# Side-chain replacements in an antibody Fv against protocadherin gamma-C4

The target was a cadherin domain of human protocadherin gamma-C4: PGSLCPQALPPSVGAGHLITKVTAVDLDSGYNAWVSYQLLEAPDPSLFAVSRYAGEVRTAVPIPADLPPQKLVIVVKDSGSPPLSTSVTLLVSLEEDTHPVVPDL

The starting binder was an antibody Fv: VH: QVQLVQSGAEVKKPGASVKVSCKGSGYTFSLWEIHWVRQAPGQRLEWIGEIDPLDGFIKYNQKFKGRVTLTVDISASTAYMELSSLRSEDTAVYYCARQQYLEGILVLIWGQGTLVTVSS VL: DVVMTQSPLSLPVTPGEPASISCRSSQSLLNFYGTSDLNWYLQKPGQSPQLLIYGASNRFSGVPDRFSGSGSGTDFTLKISRVEAEDVGVYYCMQDEYILPTFGQGTKVEIK

Structure prediction before any mutation:
């Protein structure tokens, strides 16, 4: 959790598409309290929704076909007093080639 | 445009229950948590709880535990708050609100409010 | 719970004059990345609350620039540089740095 996590989207994806789920299992806190997630930064934050407690990062609207790469910063915050926080960075980009496994013939 | 439209005013007797609806439009309803807040006459705004429509996670203010139930109907884009065992001090305007984040700050987009009056 | 305390609770003003509202929190609202999780809402008569300021100092889209927010940590101020008739209503501060959001008592602004 601190390194850039690349995520690829299919072209023409609609709203509600799961991009990834951020999980706080390995946070340094080690406690059992609630952990919350929120979108801190994005070039276009209107394109993304982050569920507050499930950590699911989804498209909020249909994605433009020409979307440039989106660097998302997700803040993870515990329920302490004061809360402890960390961040996760995701790079979300459209798939331009269908070779996720093997180069095209 | 995000809009939250709530059901109309209710008059109830003590001991009854009330169920307030909150219909969301202008966005993908399942992706954004719905919060409930009330304001009794002369009192500050008071947080009741929140529900994540997608996974059903609910957090209640402990003051209301056991009397409040939050639910959603995703297909109708509608959230519900049911408050049981009503007392006269439950007379208040009840608001639903959708959360949104602005530069990492949680903000609320409010419905129009629903007056619930509890009188004998 | 984080206690939010507003002053004054009632603020009669003369149109065209400045107004200032204070909000104090019982715990620091400064978050991990240096922003204070403090919002201001205005509830006009007969209406639901509407967002004015988020993150202590950022005006929400469409909010006139006569409204400004300042402060950090525990002490916050909302200022209206020149009060207009449409600015009457109850102003609330709200925090969400701690998971259970809490609100101030409200400040009723009314034309004298």
């Amino acid at each position: 959790p601190g390194s850039l996590c690349p995520q690829a989207l299919p072209p023409s994806v609609g709203a509600g598409h799961l991009i990834t789920k951020v999980t706080a299992v390995d946070l340094d806190s080690g406690y059992n309290a609630w952990v919350s997630y929120q979108l801190l930064e994005a070039p276009d934050p209107s394109l993304f929704a982050v569920s507050r407690y499930a950590g699911e990062v989804r498209t909020a609207v249909p994605i433009p076909a020409d979307l440039p790469p989106q660097k998302l910063v997700i803040v993870v915050k515990d329920s302490g007093s004061p809360p402890l926080s960390t961040s996760v960075t995701l790079l979300v980009s459209l798939e331009e080639d269908t070779h996720p496994v093997v180069p095209d013939l | 445009q995000v809009q939250l439209v709530q059901s109309g005013a209710e008059v109830k007797k003590p001991g009854a229950s009330v169920k307030v609806s909150c219909k969301g439009s202008g966005y993908t309803f399942s992706l954004w948590e719905i919060h409930w807040v009330r304001q009794a006459p002369g009192q500050r705004l008071e947080w009741i709880g929140e529900i994540d429509p997608l996974d059903g996670f609910i957090k209640y203010n402990q003051k209301f535990k056991g009397r409040v139930t939050l639910t959603v109907d995703i297909s109708a884009s509608t959230a519900y708050m049911e408050l049981s065992s009503l007392r006269s001090e439950d007379t208040a305007v009840y608001y639903c609100a959708r959360q949104q984040y602005l530069e990492g700050i949680l903000v609320l987009i409010w419905g129009q409010g629903t007056l619930v009056t509890v009188s004998s | 719970d984080v206690v939010m305390t507003q002053s004054p609770l009632s603020l009669p003003v003369t149109p065209g004059e400045p107004a200032s509202i204070s909000c104090r929190s019982s715990q620091s609202l400064l978050n991990f990345y240096g922003t204070s999780d403090l919002n201001w809402y205005l509830q006009k008569p007969g209406q639901s609350p509407q967002l004015l300021i988020y993150g202590a100092s950022n005006r929400f889209s469409g909010v006139p620039d006569r409204f400004s927010g300042s402060g950090s940590g525990t002490d916050f101020t909302l200022k209206i540089s020149r009060v207009e008739a449409e600015d009457v209503g109850v102003y609330y501060c709200m925090q969400d740095e701690y998971i259970l959001p809490t609100f101030g008592q409200g400040t009723k602004v009314e034309i004298k």

In the starting model, heavy-chain E50 and light-chain D96 formed salt bridges with target R52. The heavy-chain loops also covered target Q38, W34, Y53 and a patch around A49 and R58, while the light-chain loops reached target L40, V75, K77 and the loop containing P83.

All structures and binding outcomes here were predicted, not measured. Each round altered the best design so far, called the parent. Numbering is sequential along each chain and follows no antibody scheme.

## Round 1: heavy-chain Y101F and light-chain E97Y

When heavy-chain Y101F and light-chain E97Y were put into the binder, predicted affinity rose. In CDR-H3, F101 lay against target Q38 as the tyrosine had. In CDR-L3, Y97 gave up a salt bridge to target K77 but kept the backbone hydrogen bond to it and the contact with target P83. The salt bridge appeared dispensable, although the contacts did not explain the gain. Both replacements were carried forward.

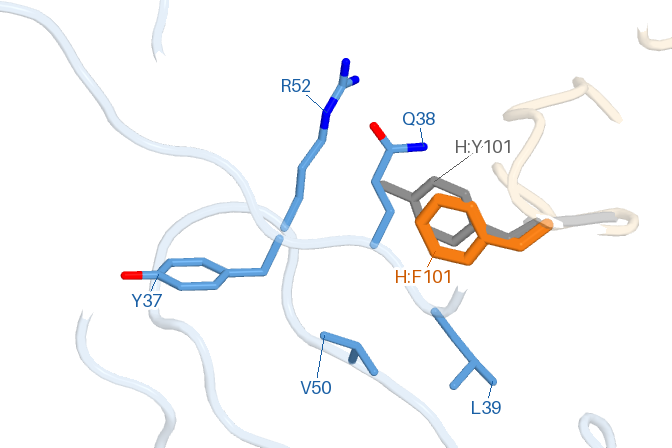
Heavy-chain Y101F is shown near target Q38 and L39, with the old side chain gray, the new one orange and target residues blue. These views use one predicted model apiece and draw its polar contacts as dashes; the description keeps to bonds found in a majority of the models.

## Round 2: heavy-chain D52G and D55M

The variant with heavy-chain D52G and D55M was predicted to bind on par with the parent. Both CDR-H2 aspartates had only grazed the target. G52 made no lasting contact, while M55 settled against target A54 and E56. The added packing brought no net benefit, and the parent stayed.

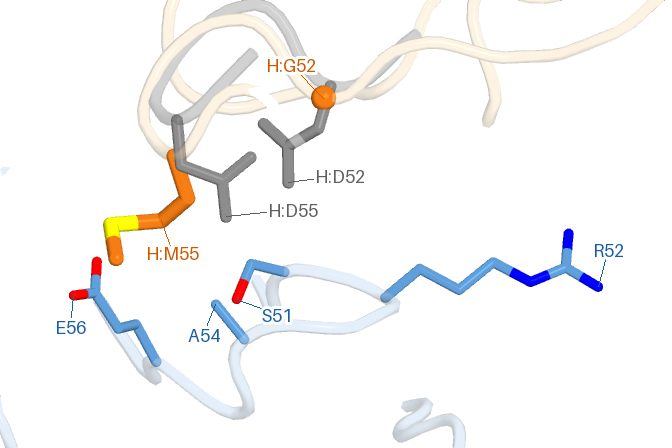
Heavy-chain D52G and D55M are shown with target S51, R52, A54 and E56.

## Round 3: heavy-chain F57I and light-chain I99F

The binder was altered by heavy-chain F57I and light-chain I99F, and its modelled grip tightened. In CDR-H2, I57 kept the contact with target Y53 but released target W34. In CDR-L3, F99 met that tryptophan, whereas the isoleucine had touched target S79. An aromatic partner for W34 thus passed from one chain to the other, perhaps at a better angle. The pair entered the parent together.

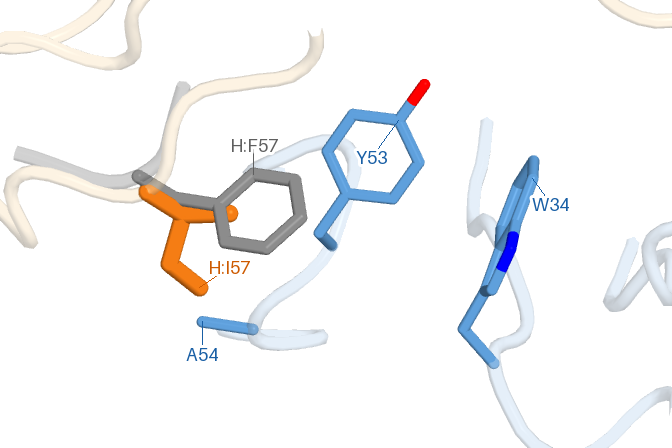
Heavy-chain F57I is shown beside target W34, Y53 and A54.

## Round 4: heavy-chain E33I and K59L

With heavy-chain E33I and K59L, predicted binding weakened greatly. In CDR-H1, I33 still touched target R52 and Y53, while L59 in CDR-H2 kept target Y53 but lost W34. Light-chain D96 also lost its backbone hydrogen bond to target K77. A branched hydrocarbon may be a poor neighbor for a charged arginine, but neither replacement was tested alone. Both were dropped.

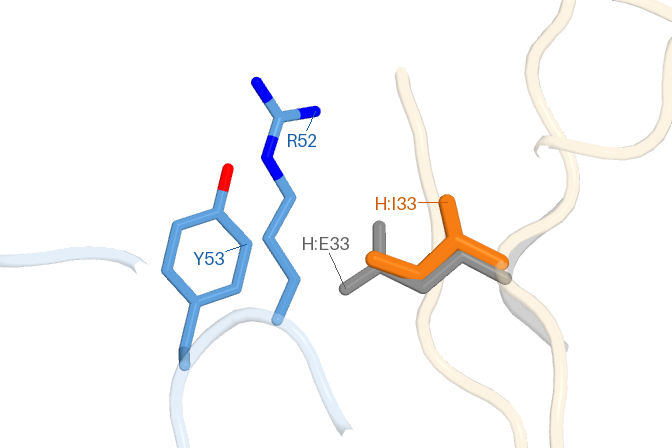
Heavy-chain E33I is shown with target R52 and Y53.

## Round 5: heavy-chain L54F and light-chain F32Y

The interface with heavy-chain L54F and light-chain F32Y was predicted to be worse than the parent's. In CDR-H2, F54 rested on target R58 as the leucine had. In CDR-L1, Y32 retained target V75, S85 and T86 and added hydrogen bonding to target S87. Such bonds must repay the cost of removing water from their partners, so they need not help. The contacts showed no clear cause for the decline, and the parent was kept.

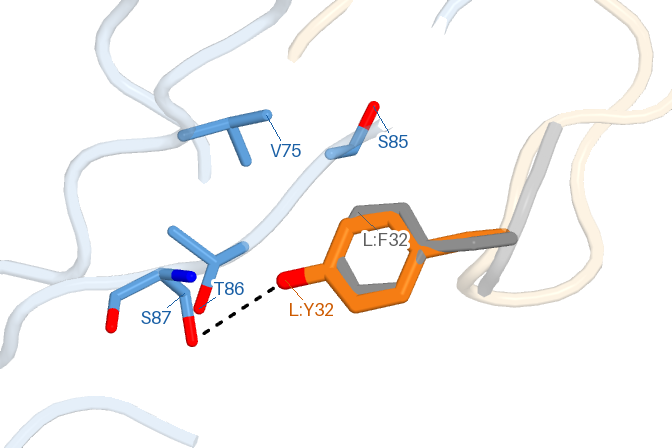
Light-chain F32Y is shown against target V75, S85, T86 and S87.

## Round 6: heavy-chain L106I and light-chain F32Y

When heavy-chain L106I and light-chain F32Y were introduced, predicted affinity held. In CDR-H3, L106 had only brushed target R52, whereas I106 packed against both Q38 and R52. Light-chain Y32 this time lost target V75 and made no hydrogen bond to S87. Gains and losses may have cancelled, and the parent was unchanged.

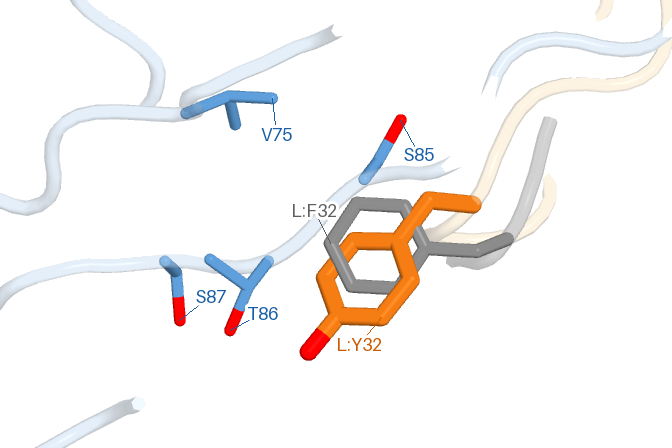
Light-chain F32Y is drawn with target V75 and S85 through S87.

## Round 7: heavy-chain L31Y and light-chain F32G

The variant carrying heavy-chain L31Y and light-chain F32G was expected to bind far more loosely than the parent. In CDR-H1, L31 had fitted among target G16, A49, R58 and A60, and light-chain F32 had covered target V75, S85 and T86. The variant could not be placed reliably on the target and was discarded. Tyrosine may have crowded the first patch, while glycine left no side chain to cover the second.

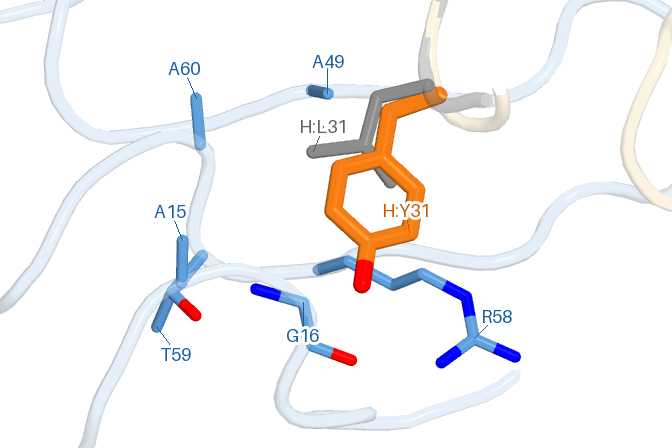
Heavy-chain L31Y is shown near target G16, A49, R58 and A60.

## Round 8: heavy-chain F101L and light-chain D96N

Heavy-chain F101L and light-chain D96N were made together, and the computed grip loosened sharply. In the parent, F101 had touched target Q38, and D96 had paired with target R52 while its backbone bonded to target K77. No trustworthy arrangement emerged for the variant, which was set aside. Asparagine cannot form a salt bridge, making the lost charge a plausible cause, though the leucine could also have contributed.

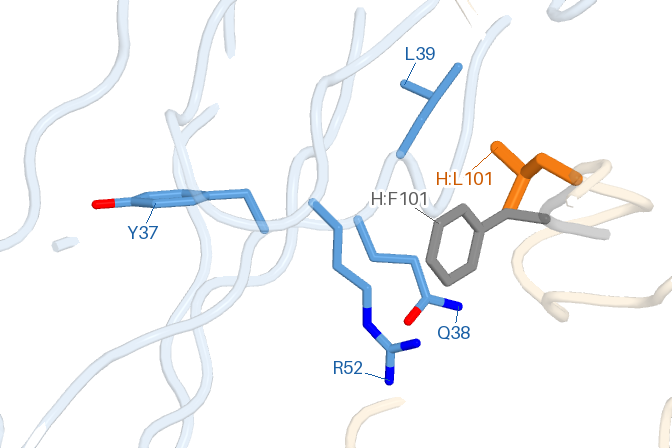
Heavy-chain F101L is shown with target Y37, Q38, L39 and R52.

## Round 9: heavy-chain L31V and light-chain Y97F

With heavy-chain L31V and light-chain Y97F, predicted binding held steady. The shorter V31 kept target A49 and R58 but lost G16 and A60. Heavy-chain T28 and W32 picked up target A60, possibly compensating. Light-chain F97 preserved the contacts with target K77 and P83, suggesting that the hydroxyl mattered little. Neither replacement was adopted.

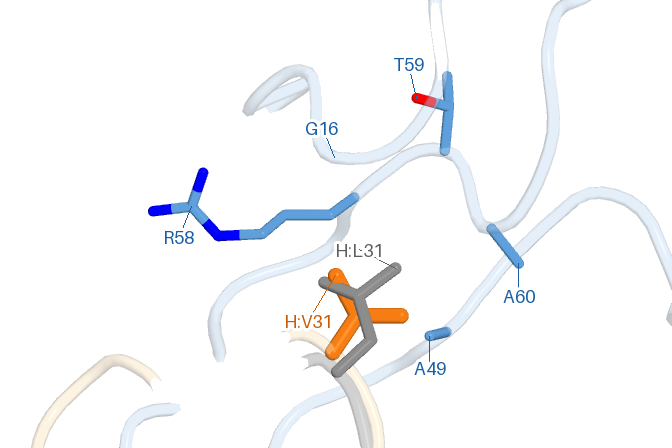
Heavy-chain L31V is shown among target G16, A49, R58 and A60.

## Round 10: heavy-chain L31Y and light-chain F32Y

The modelled interface for heavy-chain L31Y with light-chain F32Y was far worse than that of the parent. The binder's placement was too uncertain to show what became of the contacts around target A49 and V75. Light-chain F32Y had appeared in rounds 5 and 6 without such a collapse, whereas both L31Y variants suffered one. This suggested that tyrosine was too bulky for heavy-chain position 31. The parent remained.

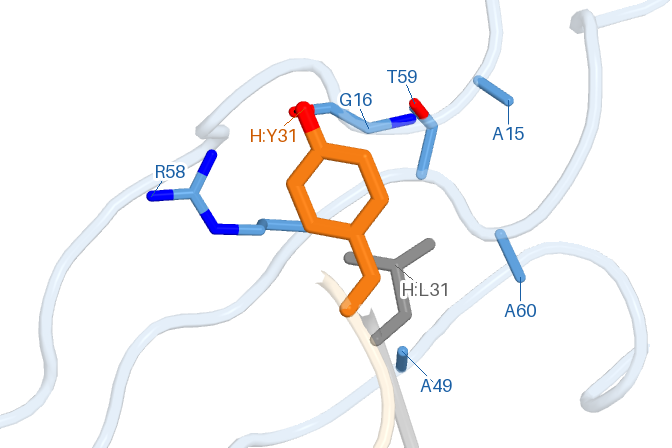
Heavy-chain L31Y is drawn with target A15, G16, A49 and R58 through A60.

## Round 11: heavy-chain W32S and E103Y

When heavy-chain W32S and E103Y went into the binder, predicted affinity fell. In CDR-H1, W32 had leaned on target A49, but serine found no stable partner. In CDR-H3, E103 had skimmed target L39 and L40, and Y103 merely skimmed L40. Lost tryptophan packing was the likelier explanation, and the pair was not retained.

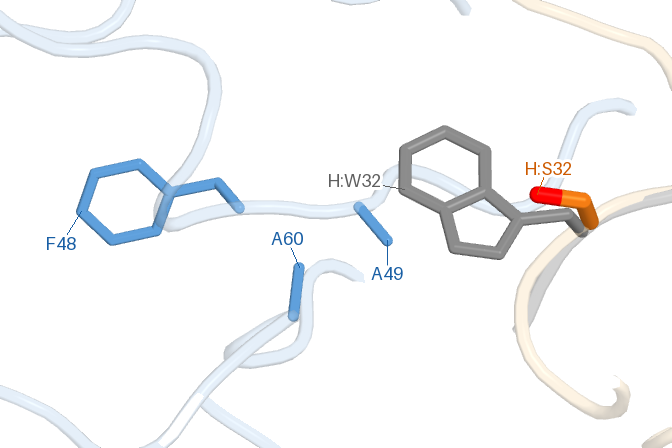
Heavy-chain W32S is shown beside target F48, A49 and A60.

## Round 12: heavy-chain E33N and F101Q

The variant with heavy-chain E33N and F101Q was predicted to bind more tightly than the parent. N33 only lightly touched target R52 and Y53, where the glutamate had packed. Q101 kept the contact with target Q38 and added a hydrogen bond to the backbone of target L39. Heavy-chain G104 lost its bond to target Q38, while heavy-chain E50 and L106 gained packing against target R52.

An amide can pair with exposed strand backbone as a phenyl ring cannot, which may have helped, though the effects of the two replacements were not separated. This variant became the parent.

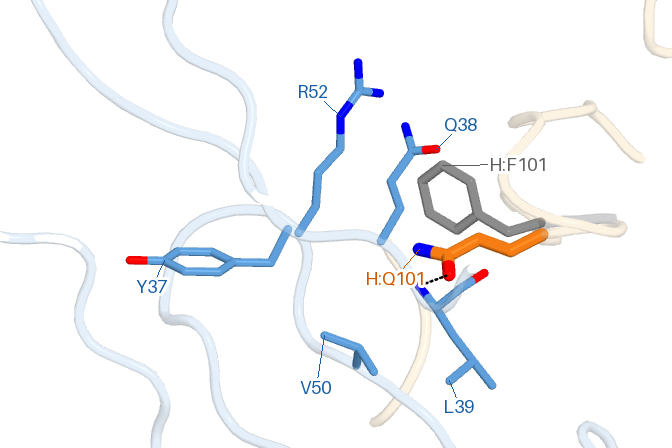
Heavy-chain F101Q is shown with target Y37, Q38 and L39.

## Round 13: heavy-chain D55P and K59L

The binder was changed by heavy-chain D55P and K59L, and its predicted hold loosened. P55 sat against target A54, which the aspartate had scarcely reached, and L59 kept target W34 and Y53. As in round 4, light-chain D96 lost its backbone bond to target K77. Proline may have strained CDR-H2, or lysine may have suited position 59 better. The parent stood.

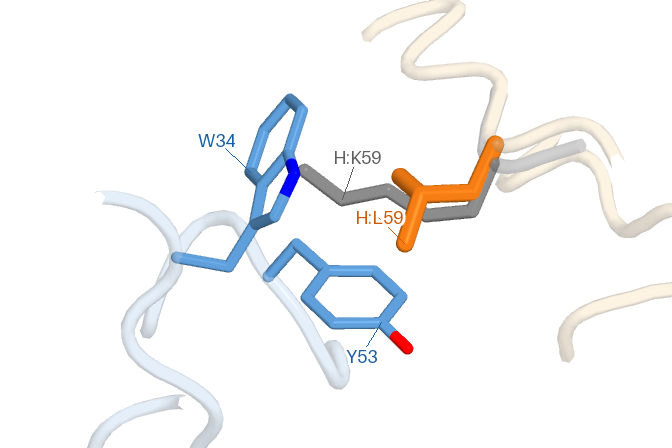
Heavy-chain K59L is shown next to target W34 and Y53.

## Round 14: light-chain Y33F and Y97K

With light-chain Y33F and Y97K, computed binding weakened. In CDR-L1, F33 preserved the packing against target L40 and V75. K97 kept the backbone bond to target K77 but no longer packed against K77 or P83, and light-chain Y98 lost target S81. Repulsion between the two lysines was a reasonable, unproven explanation. Both replacements were left behind.

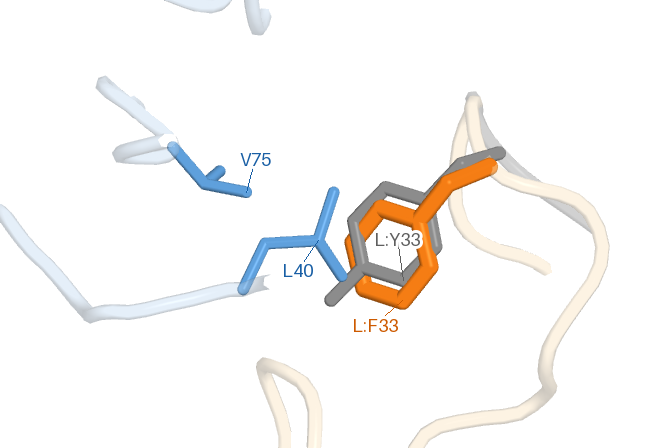
Light-chain Y33F is shown with target L40 and V75.

## Round 15: heavy-chain Q99M and light-chain Y97E

The interface with heavy-chain Q99M and light-chain Y97E was predicted to be about equal to the parent's. In CDR-H3, M99 packed against target R52, which the glutamine had hardly touched. Light-chain E97 restored the salt bridge to target K77 but gave up the ring's contacts with K77 and P83. Charge pairing and packing may have traded evenly, and the parent was retained.

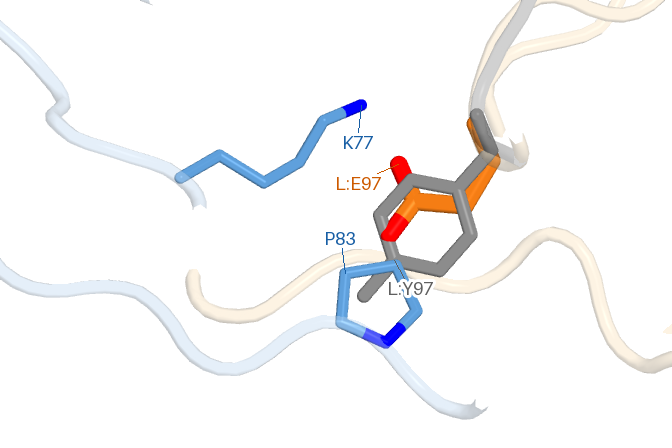
Light-chain Y97E is shown beside target K77 and P83.

## Round 16: heavy-chain E50D and Q99S

When heavy-chain E50D and Q99S were introduced, expected affinity stayed about the same. In CDR-H2, the shorter D50 stopped packing against target R52 but kept the salt bridge, along with its hydrogen bond and packing to target Y53. S99 lost the glutamine's faint contact with R52. The carboxylate at position 50 seemed to matter more than its reach, and the parent was not replaced.

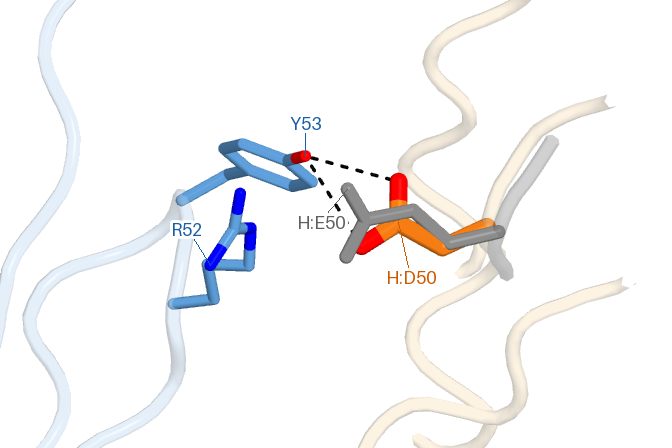
Heavy-chain E50D is shown with target R52 and Y53.

## The resulting design and what the target favored

The best design came from round 12: VH: QVQLVQSGAEVKKPGASVKVSCKGSGYTFSLWNIHWVRQAPGQRLEWIGEIDPLDGIIKYNQKFKGRVTLTVDISASTAYMELSSLRSEDTAVYYCARQQQLEGILVLIWGQGTLVTVSS VL: DVVMTQSPLSLPVTPGEPASISCRSSQSLLNFYGTSDLNWYLQKPGQSPQLLIYGASNRFSGVPDRFSGSGSGTDFTLKISRVEAEDVGVYYCMQDYYFLPTFGQGTKVEIK

It carried heavy-chain E33N, F57I and Y101Q with light-chain E97Y and I99F, and was predicted to bind far better than the start.

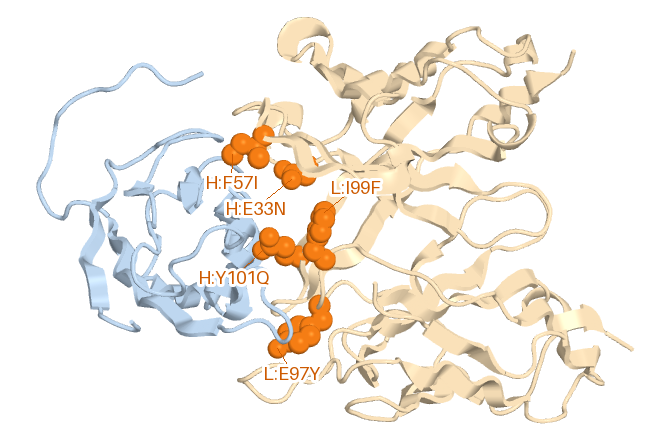
The whole final complex is shown with the target pale blue, the binder pale orange and side chains that differ from the start as orange spheres.

The predictions favored acidic partners for target R52: glutamate or aspartate at heavy-chain 50 and aspartate at light-chain 96. They also favored the pairing of heavy-chain N33 with Q101, whose amide could reach the backbone of target L39.

Around these polar contacts, the preferred packing came from leucine or valine at heavy-chain 31 and tryptophan at heavy-chain 32 against target A49, with heavy-chain I57 and K59 against target Y53. Light-chain aromatics covered much of the rest: F32 and Y33 at target V75, Y97 and Y98 at target P83, and F99 at target W34. Light-chain 97 also tolerated phenylalanine or glutamate in the pairs tested.

Because replacements came in pairs, the cautions are inferences. The predictions weighed most heavily against variants with a bulky ring at heavy-chain 31, isoleucine at heavy-chain 33, glycine at light-chain 32 or no charge at light-chain 96. They also disfavored those with a small residue at heavy-chain 32, leucine at heavy-chain 59 or a lysine facing target K77.